A nanobody against a helix-turn-helix protein from Amycolatopsis

The starting design is a nanobody of 113 residues, modelled against a largely helical surface of its target, a helix-turn-helix domain-containing protein from Amycolatopsis. All the structures and outcomes described here are computed predictions, and none has been tested by experiment.

Target sequence: MSYTEFCDAGSSVFLTIRQTAWLLGVSESRVSWAIRVGLLRAVRRRSRVAIPVADVQRVLAGGDVR

Starting binder sequence: EVQLVESGGGVVQPGGSLRLSCVASRITIINHTMAWYRQTPGNQRDWLATITSNGFALYADSVKGRFTVSRDNAKNTVYLQMNSLRPEDTALYYCRDLNNLYWGQGTLVTVSS

Residues are numbered sequentially along each chain, without an antibody numbering scheme. The binder's second complementarity-determining region, CDR2, supplies much of the interface. Its Thr50, Thr52, Asn54 and Leu58 gather around target Trp22 and Leu23, while its Phe56 meets target Phe6 and Cys7. Thr33 of CDR1 also reaches the Trp22 and Leu23 pair. From the framework, Trp47 lies against target Gln57, Leu60 and Ala61, and Tyr37 hydrogen-bonds to the backbone of that leucine. In CDR3, Leu98 and Leu101 touch target Leu24 and Arg66, respectively. Each candidate is made from the best design so far, called the parent, and compared with it.

The binder bearing Thr33 to Phe, in CDR1, is predicted to stick to the target less well than the parent. The threonine hydrogen-bonds to the backbone of target Trp22 and rests against Leu23, whereas the candidate cannot be placed reliably. A phenyl ring has no hydroxyl and needs more room, so it probably suits this close approach to the target backbone poorly. Thr33 stays.

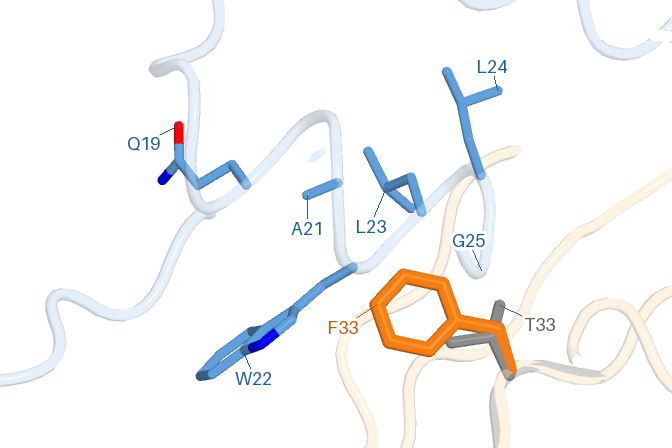
Thr33 to Phe, laid onto the parent's pose, with the old side chain gray, the new one orange and target residues, including Trp22 and Leu23, blue. The close-ups each come from a single predicted structure, whose polar contacts are dashed; the text follows the consensus of the predictions, so the two can differ.

Thr52 to Ala in CDR2, when compared with the parent, produces tighter predicted binding. Threonine touches target Trp22 and Leu23, and alanine keeps only the tryptophan. The lost contact does not itself explain a gain, but a methyl group may fit beside the indole ring more easily than a branched, partly polar side chain. This candidate becomes the parent.

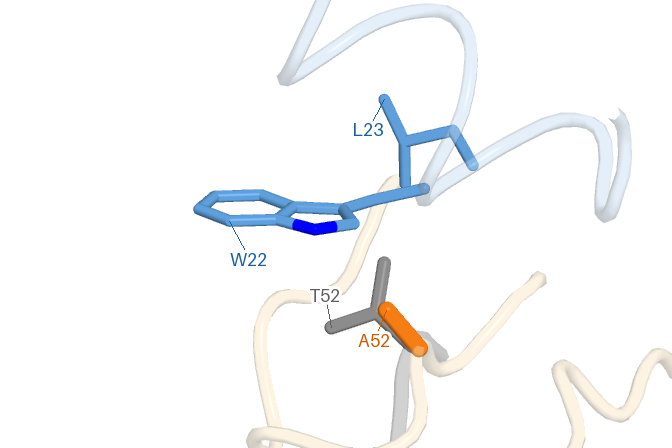
Thr52 to Ala, with target Trp22 and Leu23.

After Arg96 to Gln, at the base of CDR3, the binder is expected to bind far more loosely. The arginine has no lasting contact with the target, yet the candidate has no dependable bound arrangement. Direct contacts leave this unexplained; the arginine may support the loop or supply a useful positive charge. It is retained.

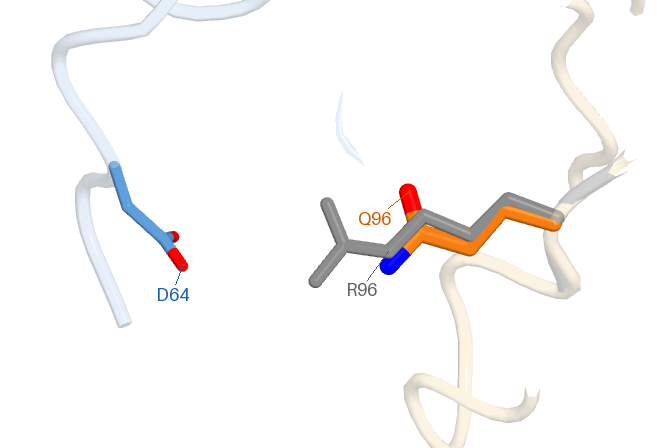
Arg96 to Gln, laid onto the parent's pose, with target Asp64.

Against the target, Leu58 to Ile in CDR2 makes for a worse binder in the model. Leucine reaches target Leu23, Val53, Val56 and Gln57, while isoleucine keeps Leu23 and Gln57 but loses the valines. The side chains are isomers, so the likely cause is shape: branching nearer the backbone puts less bulk against the hydrophobic face of the target helix. The parent stands.

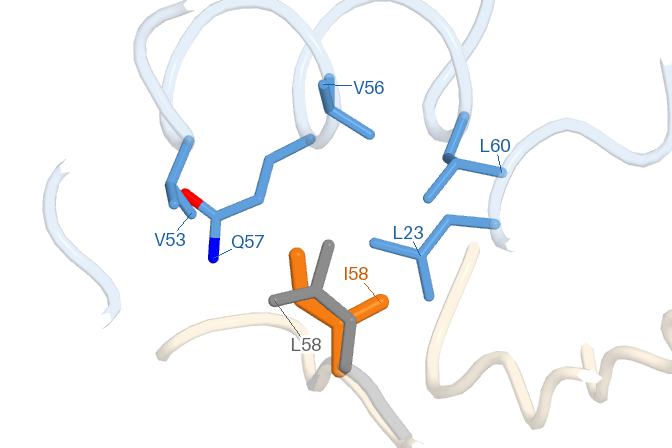
Leu58 to Ile, with target Leu23, Val53, Val56 and Gln57.

Setting Thr33 to Lys against the parent gives the parent a large advantage in predicted binding. In place of threonine's hydrogen bond to target Trp22 and its contact with Leu23, no clear binding mode emerges. Lysine, like phenylalanine, is probably too large for this CDR1 site, and it also brings a charge close to nonpolar side chains. The substitution is dropped.

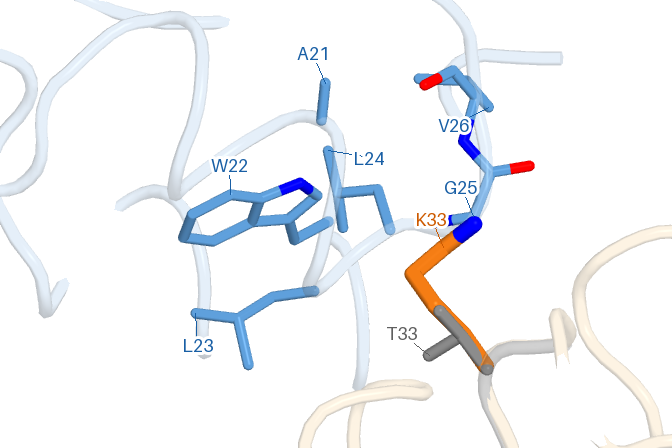
Thr33 to Lys, laid onto the parent's pose, with target Trp22, Leu23 and Leu24.

The binder bearing Ala57 to Thr, in CDR2, is predicted to hold the target better than the parent does. Alanine only grazes target Leu23. Threonine extends that light contact to target Phe6, Cys7 and Ala9, and the neighbouring binder Leu58 now settles against Ala9 as well. The benefit may come from a closer fit of this whole stretch of CDR2. Thr57 is carried forward with Ala52.

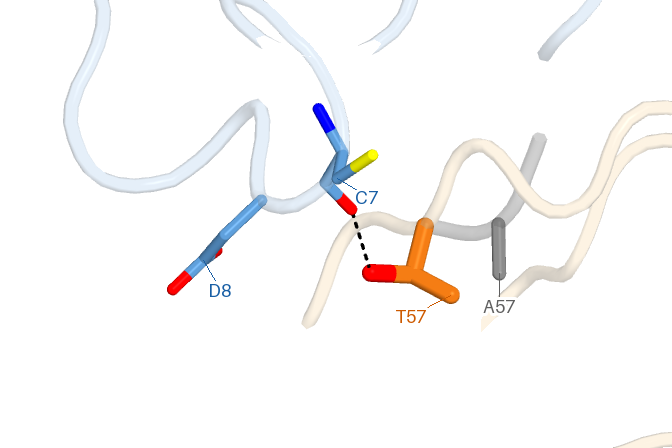
Ala57 to Thr, with target Cys7 and Asp8.

Asn54 to Pro in CDR2 produces computed binding about equivalent to the parent's. Asparagine lies against target Tyr3 and Trp22, and proline against Trp22 alone. Neither the amide nor the tyrosine contact appears essential, although the rigidity of proline could be offsetting a small loss. The parent keeps Asn54.

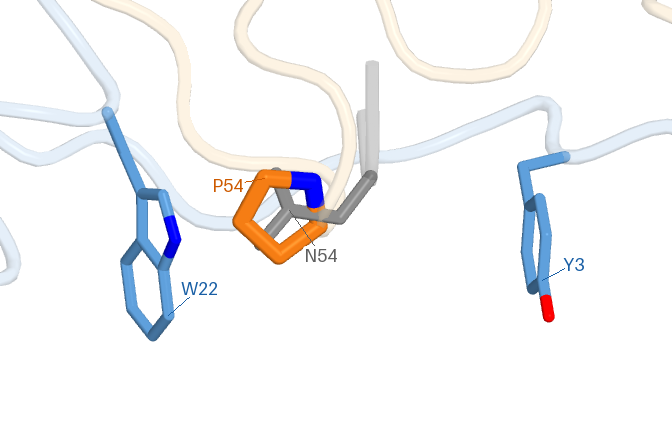
Asn54 to Pro, with target Tyr3 and Trp22.

After Leu58 to Asn, the binder is expected to bind much more loosely. In the current parent this CDR2 leucine contacts target Ala9, Leu23 and Gln57; with asparagine, the binder's position becomes uncertain. Asparagine branches at the same point as leucine but is polar, and stripping water from its amide beside nonpolar residues is probably costly. Leu58 remains.

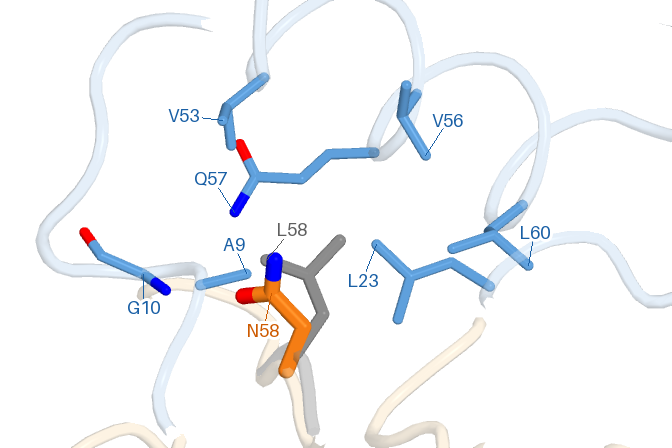
Leu58 to Asn, laid onto the parent's pose, with target Ala9, Leu23 and Gln57.

Tyr59 to Leu in CDR2 makes for an essentially unchanged binder in the prediction. Both residues hydrogen-bond to target Gln57 through their backbone, which may be why the side chain can be exchanged. Elsewhere, the backbone hydrogen bond from binder Leu98 to target Arg66 disappears without an evident net cost. The substitution is not adopted.

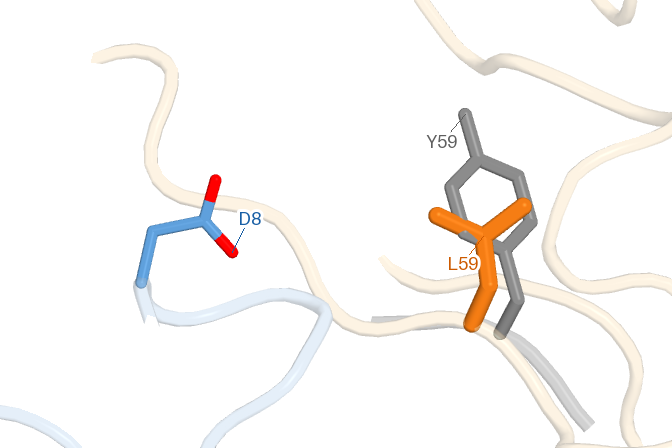
Tyr59 to Leu, with target Asp8.

Between Thr50 to Ser in CDR2 and the parent, predicted binding favors the parent by a wide margin. Threonine sits firmly against target Leu23, while serine merely brushes Leu23 and Leu60. Serine keeps the hydroxyl and lacks only a methyl group, which suggests that this methyl fills an important space in the hydrophobic contact. Thr50 is kept.

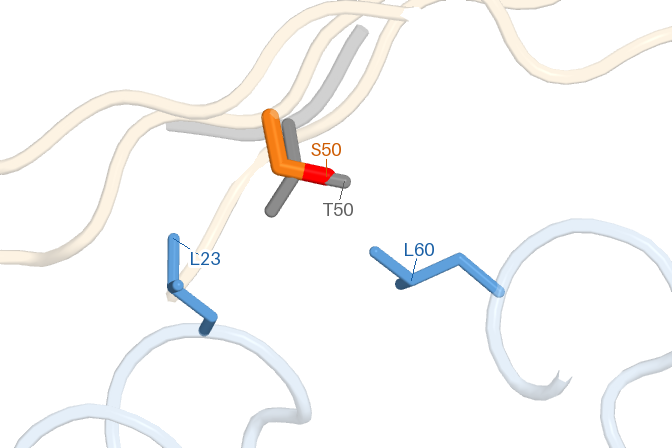
Thr50 to Ser, with target Leu23 and Leu60.

The binder bearing Leu58 to Trp is predicted to stick far less well than the parent. Leucine fits among target Ala9, Leu23 and Gln57, but the tryptophan candidate yields no trustworthy complex. Hydrophobic character alone seems insufficient at this CDR2 position, where a broad, rigid indole probably exceeds the available space. The parent is unchanged.

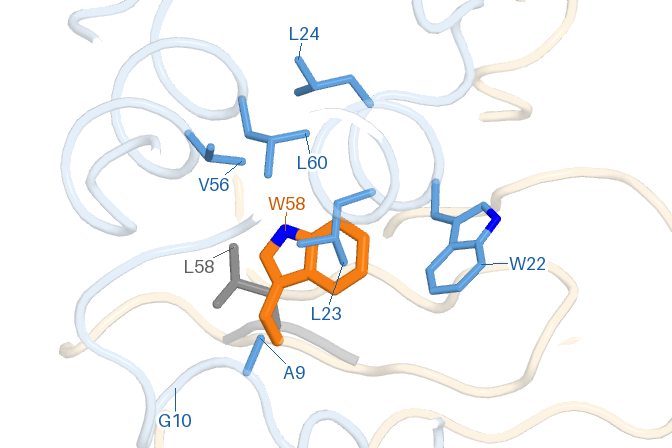
Leu58 to Trp, laid onto the parent's pose, with target Ala9, Leu23, Val56 and Leu60.

Arg96 to Tyr in CDR3, when compared with the parent, produces much looser modelled binding. Again there is no steady target contact to lose, and again the candidate's placement is unresolved. Since neither an amide nor an aromatic ring replaces arginine, an indirect role for its charge or shape is plausible, though the contacts do not establish one. Arg96 stays.

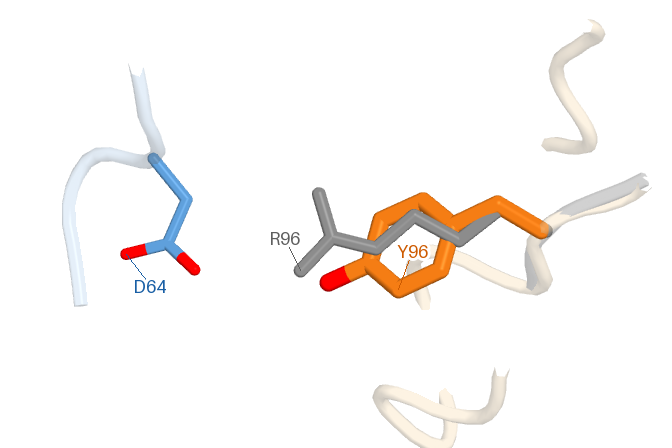
Arg96 to Tyr, laid onto the parent's pose, with target Asp64.

After Phe56 to Asn in CDR2, the binder is predicted to bind far more weakly. The parent's ring lies among target Tyr3, Phe6, Cys7, Leu15, Gln19, Trp22 and Leu23, a mostly nonpolar group. The candidate finds no convincing seat on the target, presumably because a small polar amide covers that surface poorly. It is set aside.

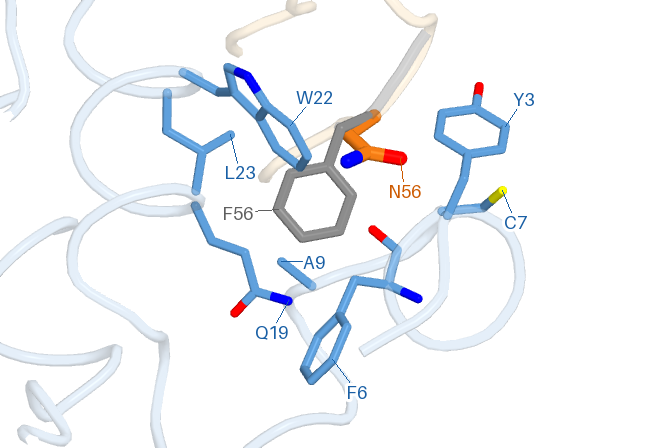
Phe56 to Asn, laid onto the parent's pose, with target Phe6, Cys7, Trp22 and Leu23.

Against the target, Phe56 to Glu makes for a much worse binder in the model. The ring's contacts, including those with target Phe6, Leu15 and Leu23, give way to no well-defined interface. A carboxylate is expensive to remove from water, and none of the target side chains around the ring offers a positive charge, which may account for the result. The parent stands.

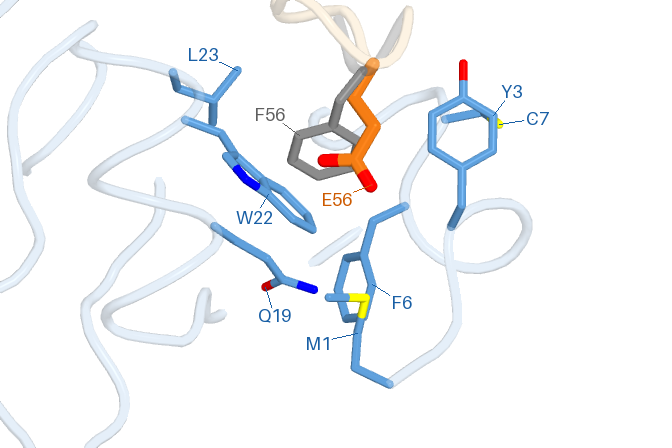
Phe56 to Glu, laid onto the parent's pose, with target Tyr3, Phe6, Gln19 and Trp22.

Setting Phe56 to Leu against the parent gives the candidate the advantage in predicted binding. Leucine keeps target Cys7, Gln19 and Leu23, adds Ala9, and gives up Tyr3, Phe6, Leu15 and Trp22. Taken with the polar substitutions, this suggests that the site needs hydrophobicity without needing a ring, and that a compact fit can outweigh a wider reach. Leu56 joins Ala52 and Thr57 in the parent.

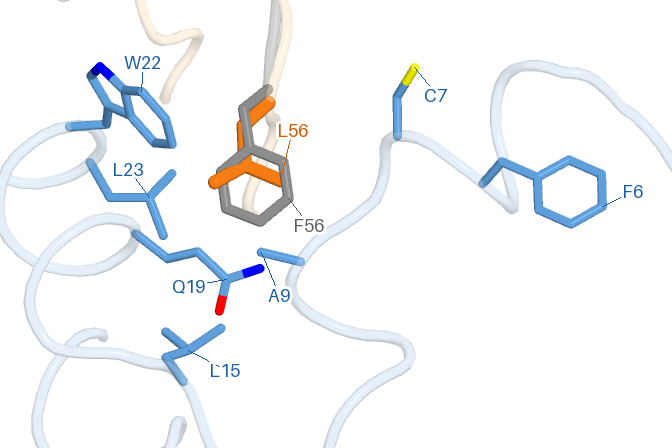
Phe56 to Leu, with target Cys7, Ala9, Gln19 and Leu23.

The binder bearing Leu98 to Gly, in CDR3, is expected to hold the target far less well than the parent. Leucine leans on target Leu24 and makes a backbone hydrogen bond to Arg66, whereas the glycine candidate cannot be positioned with any assurance. Removing the side chain probably both uncovers Leu24 and makes the binder's loop more mobile. Leu98 is retained.

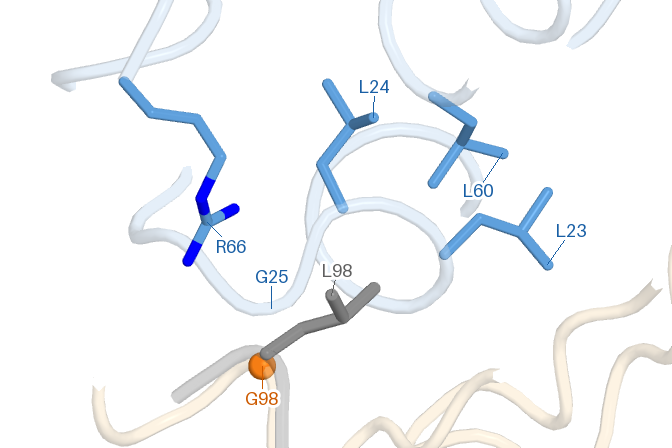
Leu98 to Gly, laid onto the parent's pose, with target Leu24, Gly25 and Arg66.

Leu58 to Lys in CDR2 produces far looser predicted binding than the parent shows. The leucine now touches target Ala9, Leu23, Val56 and Gln57, and with lysine no reliable bound structure emerges. The likely difficulty is the burial of a charged amine in a largely nonpolar site. The substitution is dropped.

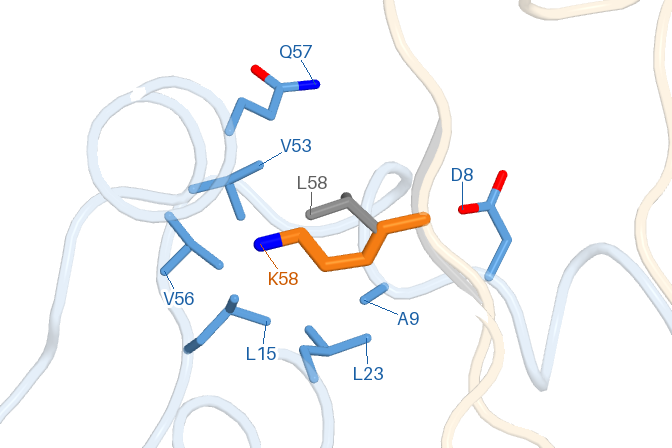
Leu58 to Lys, laid onto the parent's pose, with target Ala9, Leu23, Val56 and Gln57.

The best design overall carries Thr52 to Ala, Phe56 to Leu and Ala57 to Thr, all in CDR2, and is predicted to bind far better than the starting design.

Final binder sequence: EVQLVESGGGVVQPGGSLRLSCVASRITIINHTMAWYRQTPGNQRDWLATIASNGLTLYADSVKGRFTVSRDNAKNTVYLQMNSLRPEDTALYYCRDLNNLYWGQGTLVTVSS

Its interface is modelled with confidence and preserves the original contacts of binder Thr33, Tyr37 and Trp47. Binder Thr57 now forms backbone-to-backbone hydrogen bonds with target Cys7 and Ala9. Nearby, binder Tyr59 rests on target Asp8 and binder Lys64 hydrogen-bonds to the backbone of target Gly10, while Asn99 of CDR3 meets target Gly25.

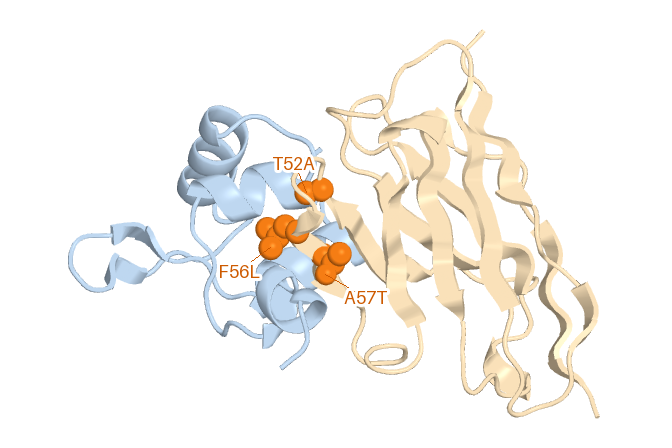
The whole final complex, with the target pale blue, the binder pale orange and the side chains that differ from the start as orange spheres.

For this target, the predictions favor a binder that surrounds target Leu23 and its neighbours with closely fitted, moderately sized side chains. On the binder, that means leucine at 56 and 58, threonine with its methyl group at 50, and a small alanine at 52 beside target Trp22. Threonine is also preferred at binder positions 33 and 57, where the target backbone offers hydrogen bonds, and leucine at 98 to cover target Leu24. Binder Arg96 is worth keeping despite its lack of steady contact. Framework Tyr37 and Trp47 engage the helix bearing target Leu60, although no substitution tests their importance.

Binder positions 54 and 59 each tolerate the one replacement tried. The predictions disfavor polar or charged side chains at 56 and 58, extra bulk at 33 and 58, altered branching at 58, and trimming at 50 or 98.